# A minibinder against a type I restriction-modification specificity protein

The target is a Terrabacteria group protein containing a type I restriction-modification DNA specificity domain. The site is a largely helical surface, where a hydrophobic strip runs between charged residues and beside several loops.

Target sequence: MSVEGWKTITIEECCDILDSKRVPINSEEREQRMGSIPYYGANGIQGYIDDYIFDEDLILIAEDGGYFNEFATRPIAYRVSGKSWVNNHAHVLKAKTGYSQEAVFYSLEHKDIQPFIVGGTRAKLNQSELRSITLNLPVSLQEQTQIATILSTIDRAIEQTEALMGLRRFRSAKKAQTITGQRVNLDL

Starting binder, 65 residues: MINEEEFLEEIVPVFLEEYIKAKEEGFEIREEVFEELQEKYKKKNPSYPVLIEFLYRRFKGRKLR

Predicted starting complex, target first:
């Protein structure tokens, strides 16, 4: 995507990589340390724990076992905010000063990064390959912020649409139930 | 520069209409609708095809609820 007012930039150039702060904890220890703080692995939350490593906005992407070949329909990265714990199976990214973290996230979320993936059966994104991943972002921080706002506005609109569609299905099922005299538990 | 009002008023409704139709009817979101939007708007603002691509990719596989 080469477009006037946009630039190609690497993850190394636009992000700090905070992988050195990651701490793995086995499932037995996690059971003894259950809490309210999300504990993240390669592909999202694996559980909840009693303490945190990070208290900030982050972008995570799998190091081991990511579904990178499904990029077109599945996010390959996800956002974290507030207190969190991250194990050694997800890379931890934070946008550098001068870059919008949300714009970086959207540029990465559905990107085809398969050229950067090693390993056969289990996909592996090494940190060196991660650093070299290219993103296409607007040159100006102001436009990066504007794009992030537009995309988040659309996300909210989709969420509201999905909620309305769900409510219509729920009401229709309940209305049909009332007409037939049967009660139905809706599976949400 | 992106005209937020123009994008939200002209492009997003087409997007939402296609999304709703596809999800309610159980069809996949049609790629050609977004390609036609990209062609229609590429001369108006060169950033619009990129944003339309982001929208398409973000919602293509999204499940209801």
């Amino acid at each position: 995507m080469s477009v006037e007012g946009w630039k190609t930039i690497t993850i190394e150039e636009c992000c700090d990589i905070l992988d050195s702060k990651r701490v793995p904890i086995n499932s037995e220890e996690r059971e003894q340390r259950m809490g309210s703080i999300p504990y993240y692995g390669a592909n999202g939350i694996q559980g909840y724990i009693d303490d945190y490593i990070f208290d900030e906005d982050l972008i995570l992407i799998a190091e081991d076992g990511g579904y990178f070949n499904e990029f077109a329909t599945r996010p390959i990265a996800y956002r974290v905010s507030g207190k969190s714990w991250v194990n050694n199976h997800a890379h931890v990214l934070k946008a550098k000063t001068g870059y919008s973290q949300e714009a970086v996230f959207y540029s990465l979320e559905h990107k085809d990064i398969q050229p950067f993936i090693v390993g056969g059966t289990r996909a592996k994104l090494n940190q060196s390959e991660l650093r070299s991943i290219t993103l296409n972002l607007p040159v100006s921080l102001q436009e990066q912020t504007q794009i992030a706002t537009i995309l988040s506005t659309i996300d909210r609109a989709i969420e509201q649409t999905e909620a309305l569609m769900g409510l219509r299905r729920f009401r229709s099922a309940k209305k049909a139930q009332t007409i037939t005299g049967q009660r139905v538990n809706l599976d949400l | 520069m992106i005209n937020e009002e123009e994008f939200l008023e002209e492009i997003v409704p087409v997007f939402l209409e296609e999304y709703i139709k596809a999800k309610e009817e159980g069809f996949e979101i049609r790629e050609e609708v977004f390609e036609e939007l990209q062609e229609k708007y590429k001369k108006k603002n060169p950033s619009y095809p990129v944003l339309i691509e982001f929208l398409y990719r973000r919602f293509k596989g999204r499940k209801l609820r």

All structures and outcomes here are computed predictions, with no experiment to confirm them.

The binder lays helices 1 and 3 along target I147, I150, L151, I154 and I158. Each candidate makes swaps in the working design, meaning the best binder so far, and is compared with it. Swap positions always refer to the binder.

## The hydrophobic strip and its borders

Candidate 1 swaps L to D at position 16, V to M at 50, E to L at 53 and F to K at 59, which is predicted to be harmful. In helix 1, D16 loses the leucine's contact with target I158. In helix 3, K59 keeps target I158 but loses I154, M50 adds target N136, and position 53 stays off the interface. The binder also shifts. Charges probably suit the hydrophobic strip poorly, though no swap is tested alone.

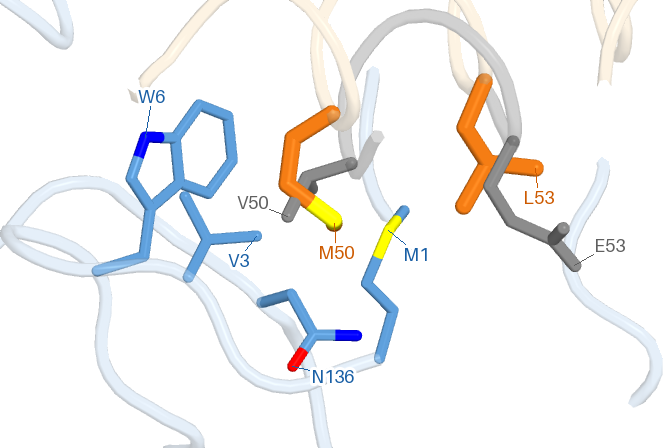
V to M at position 50 and E to L at 53, with old side chains gray, new ones orange and target M1, V3, W6 and N136 blue. In every panel, a dashed line is a polar contact in that particular model; the text follows the consensus of the predictions, so the two can differ.

Candidate 2 combines M to E at position 1, E to Q at 4, R to Q at 57 and R to Y at 58. The set is predicted to be harmful. Binder R58 forms salt bridges with target E109 and D155, whereas the uncharged tyrosine only rests against target H110. Q57 gives up the hydrogen bonds to that histidine, Q4 loses target Q146, and the binder moves. A new hydrogen bond from E1 to target Q142 apparently cannot compensate.

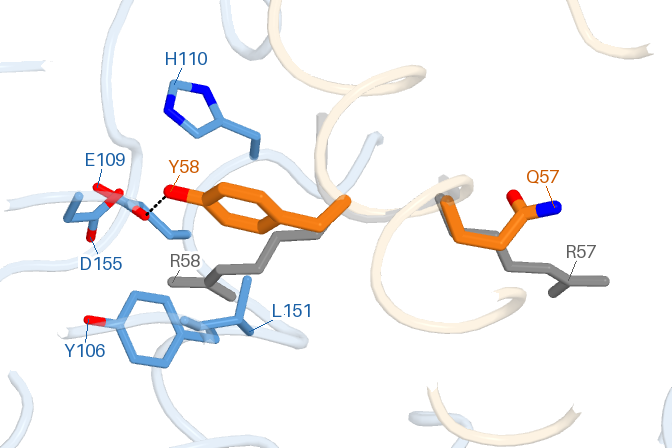
R to Y at position 58 and R to Q at 57 near target E109, H110 and D155, with the old binder overlaid on the new pose.

Candidate 3, with L to A at position 16, V to L at 50, L to M at 51 and E to D at 53, is predicted to be harmful. Positions 50 and 51 keep their partners and 53 still has none, but A16 no longer reaches target I158. That lost packing is a plausible cause.

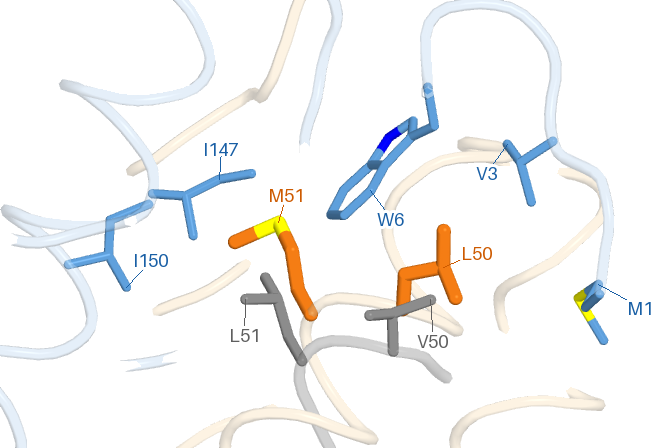
V to L at position 50 and L to M at 51, with target V3, W6, I147 and I150.

Candidate 4 swaps only L to E at position 51, a change predicted to be harmful. Both side chains touch target I147 from helix 3, but glutamate brings a negative charge close to target E143. Repulsion and the cost of burying a charge are the likely penalties.

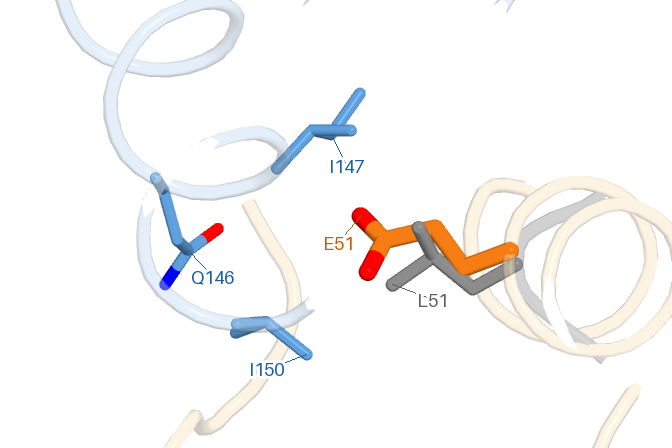
L to E at position 51, with target Q146, I147 and I150.

Candidate 5 pairs L to M at position 16 with V to I at 50. It is predicted to be helpful and replaces the start as the working design. The longer, flexible M16 keeps target I158 and adds A157, while I50 offers a little more hydrophobic bulk to the same target residues, V3 and W6. Either swap or both may improve the fit.

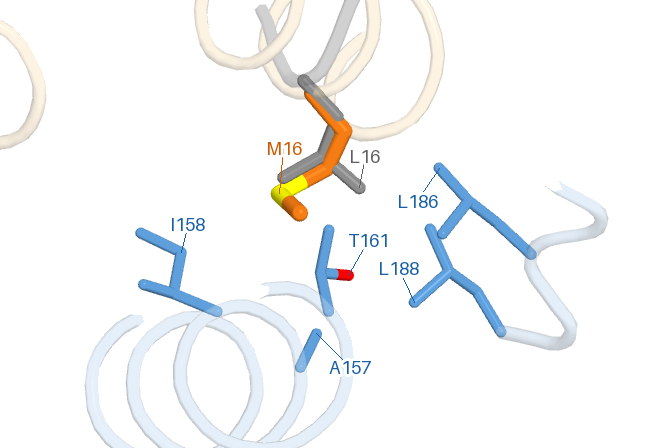
L to M at position 16, with target A157, I158 and T161.

## The binder's ends and helix 1

In candidate 6, I to V at position 2 and L to G at 64 are together predicted to be harmful. In the N-terminal loop, I2 lies against target E143, Q146 and I147, with backbone hydrogen bonds to the first two. V2 keeps the bond to target Q146 and leans on I150 instead. At the end of helix 3, G64 has no side chain to meet target E162 and M165, so both ends seem to loosen.

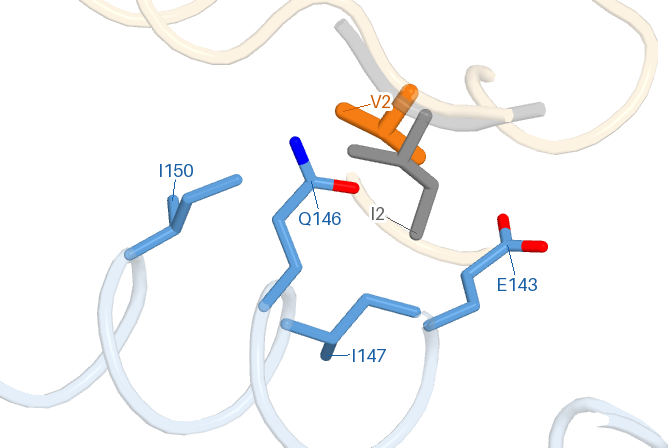
I to V at position 2, with target E143, Q146, I147 and I150.

Candidate 7 swaps E to R at position 4 and I to M at 20, and is predicted to be harmful. R4 keeps target I150 but loses T149, and M20 keeps target T161 but loses M165. Despite their length, the new side chains appear to thin the packing along helix 1.

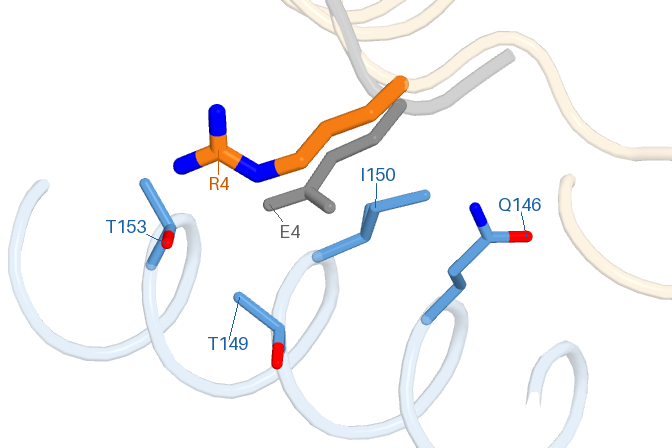
E to R at position 4, with target Q146, T149, I150 and T153.

Candidate 8 carries I to V at position 2, Y to M at 19, I to M at 29 and K to V at 63. This combination is predicted to be very harmful. Binder Y19 covers target I158 and hydrogen-bonds to E162, and methionine does neither. V2 loses target E143, while positions 29 and 63 have little or no contact before or after. Losing the aromatic ring may explain the size of the drop, but it is not isolated.

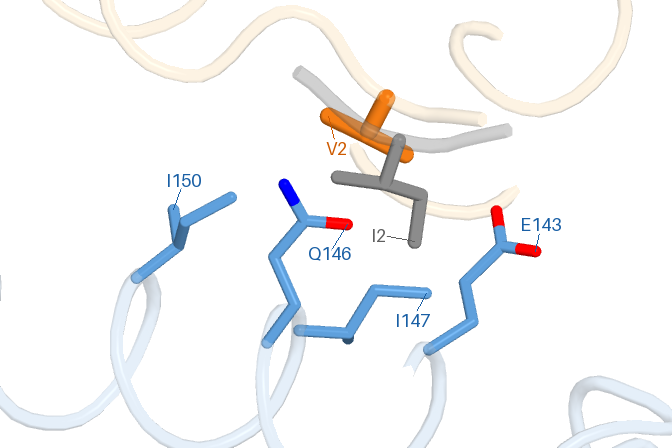
I to V at position 2 beside target E143, Q146, I147 and I150.

## Central packing and the N-terminal loop

Candidate 9 joins F to A at position 54 with L to F at 64, a pairing predicted to be harmful. From the middle of helix 3, F54 spans target S107, I147 and L151. Alanine reaches none of them and probably leaves a cavity. F64 keeps target M165 and trades E162 for R169.

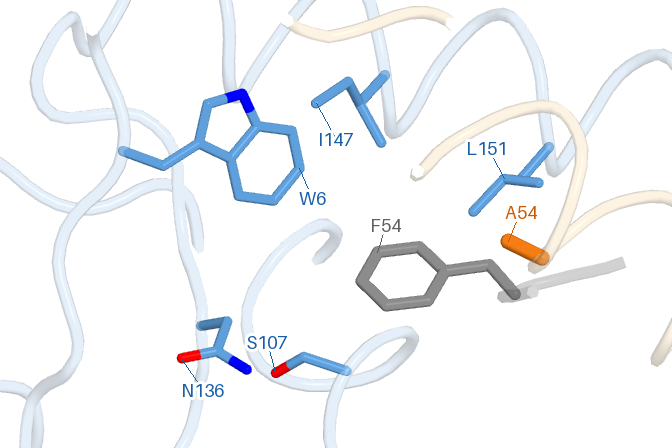
F to A at position 54, with target W6, S107, I147 and L151.

The single swap in candidate 10, L to F at position 55, is predicted to be harmful. Both residues touch target I154, so that contact does not explain the result. Binder I2, E4 and F15 lose some packing, suggesting that the ring disturbs how the binder sits.

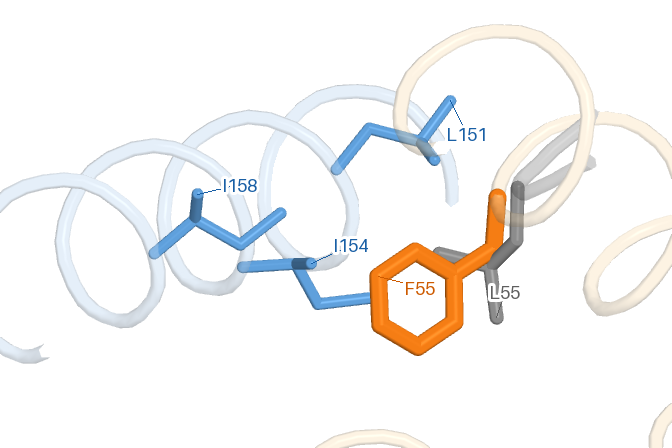
L to F at position 55, with target L151, I154 and I158.

Candidate 11 makes I to V at position 2 alone and is predicted to be harmful. The shorter valine touches target E143 and I150, but loses Q146, I147 and the backbone hydrogen bonds. In this working design, isoleucine seems to hold the loop in place better.

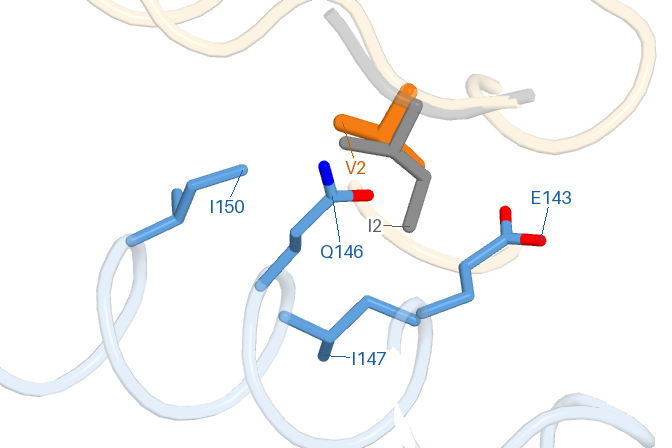
I to V at position 2, shown with target E143, Q146, I147 and I150.

For candidate 12, M to W at position 1 and M to T at 16 are predicted to be very harmful. W1 settles against target Q142, which methionine only grazes, but the short, polar T16 loses target A157 and I158. Aspartate and alanine at 16 also lose contact, which points to a need for hydrophobic reach, although each comes with other swaps.

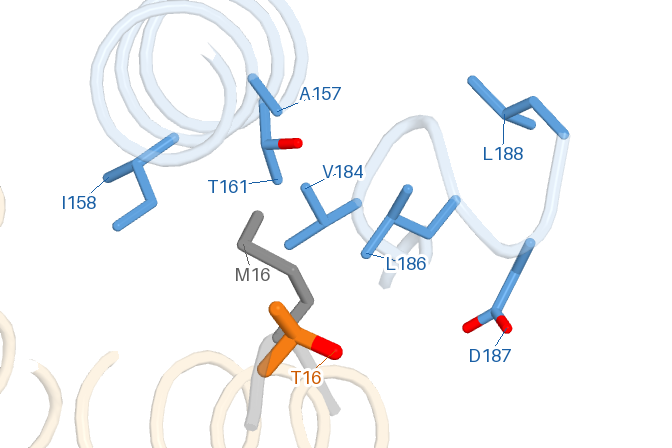
M to T at position 16, with target A157, I158 and T161.

Candidate 13 swaps L to A at position 55. This is predicted to be very helpful and enters the working design. Leucine presses on target I154, whereas alanine only brushes it and L151. Binder R58 now packs against both, and binder R57 gains a hydrogen bond to the backbone of target S107, though the N-terminal end loses some packing. A small residue probably lets helix 3 sit closer, which also fits the result with bulky phenylalanine.

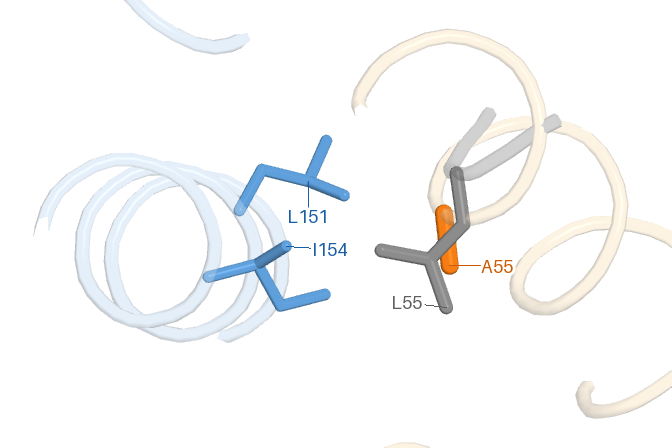
L to A at position 55, with target L151 and I154.

## The polar rim

Candidate 14 combines I to V at position 2, Y to F at 19, F to K at 34 and L to G at 64. The set is predicted to be helpful, and all four swaps carry forward. F19 keeps the ring against target I158 and E162 without the hydrogen bond, V2 makes a backbone hydrogen bond to target Q146, and position 34 in helix 2 stays off the interface. Unlike in candidate 6, the outgoing I2 and L64 have little or no contact, so shortening them may now cost little. No single swap can take the credit.

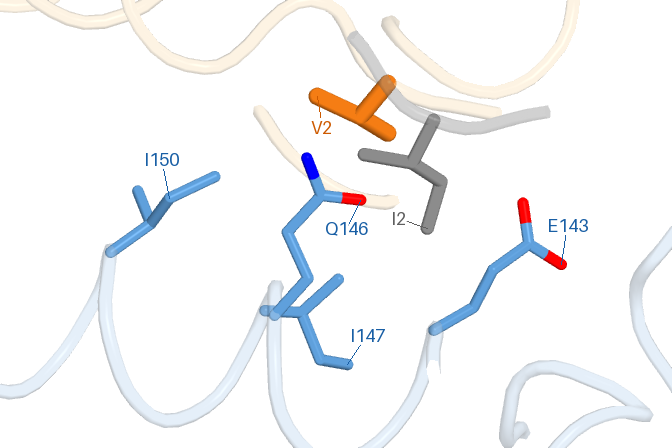
I to V at position 2 near target E143, Q146, I147 and I150.

Candidate 15, R to V at position 58, is predicted to be harmless but no gain, so arginine stays. Valine keeps target Y106 and I154, loses L151 and the salt bridges to E109 and D155, and removes a positive charge near target R79. Binder R62 picks up target D155. These changes may cancel out, and they suggest that lost salt bridges alone need not explain candidate 2.

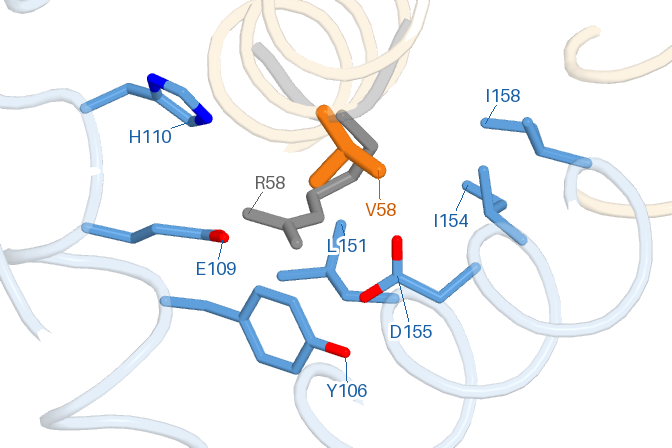
R to V at position 58, with target Y106, E109, I154 and D155.

Candidate 16 swaps F to Y at position 19, which is predicted to be neutral and leaves the working design unchanged. The hydroxyl restores the hydrogen bond to target E162, while binder K23 loses its salt bridge to that residue. The ring packs alike in both and seems to be the part that matters.

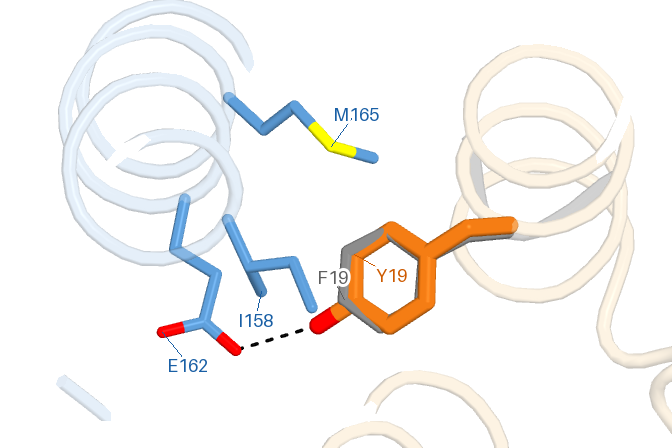
F to Y at position 19, with target I158, E162 and M165.

## The whole interface

The best design is candidate 14, predicted to be far better than the start. It carries V2, M16, F19, K34, I50, A55 and G64.

Final sequence: MVNEEEFLEEIVPVFMEEFIKAKEEGFEIREEVKEELQEKYKKKNPSYPILIEFAYRRFKGRKGR

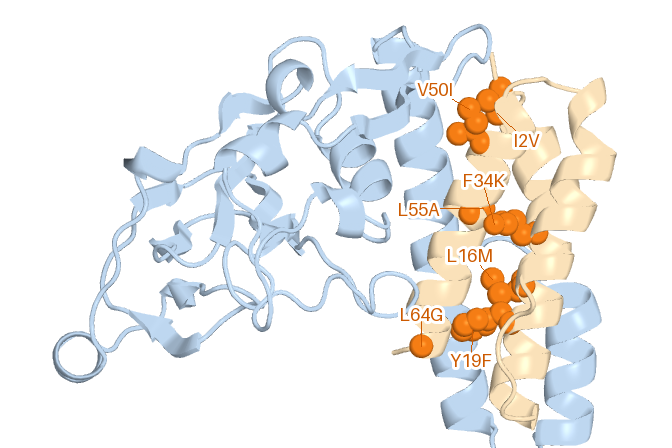
The final complex, with the target pale blue, the binder pale orange and side chains that differ from the start as orange spheres.

The predictions favor hydrophobic cover along the target's strip: binder L51 on target I147, an aromatic residue at 54 over target I147 and L151, F59 on target I154 and I158, a long nonpolar residue at 16 on target A157 and I158, and either F or Y at 19. Binder I50 extends that cover to target V3 and W6. Several of these preferences are inferred from combined swaps. The clearest isolated gain is alanine at 55, which appears to give its neighbors room to pack.

At the rim, binder K23, R58, R62 and R65 pair with the target's acidic residues, though valine serves about as well at 58, and the preferred residues at 2 and 64 seem to depend on context. The predictions disfavor charges on the strip, especially glutamate at 51, short side chains at 16, loss of the rings at 19 and 54, and bulk at 55.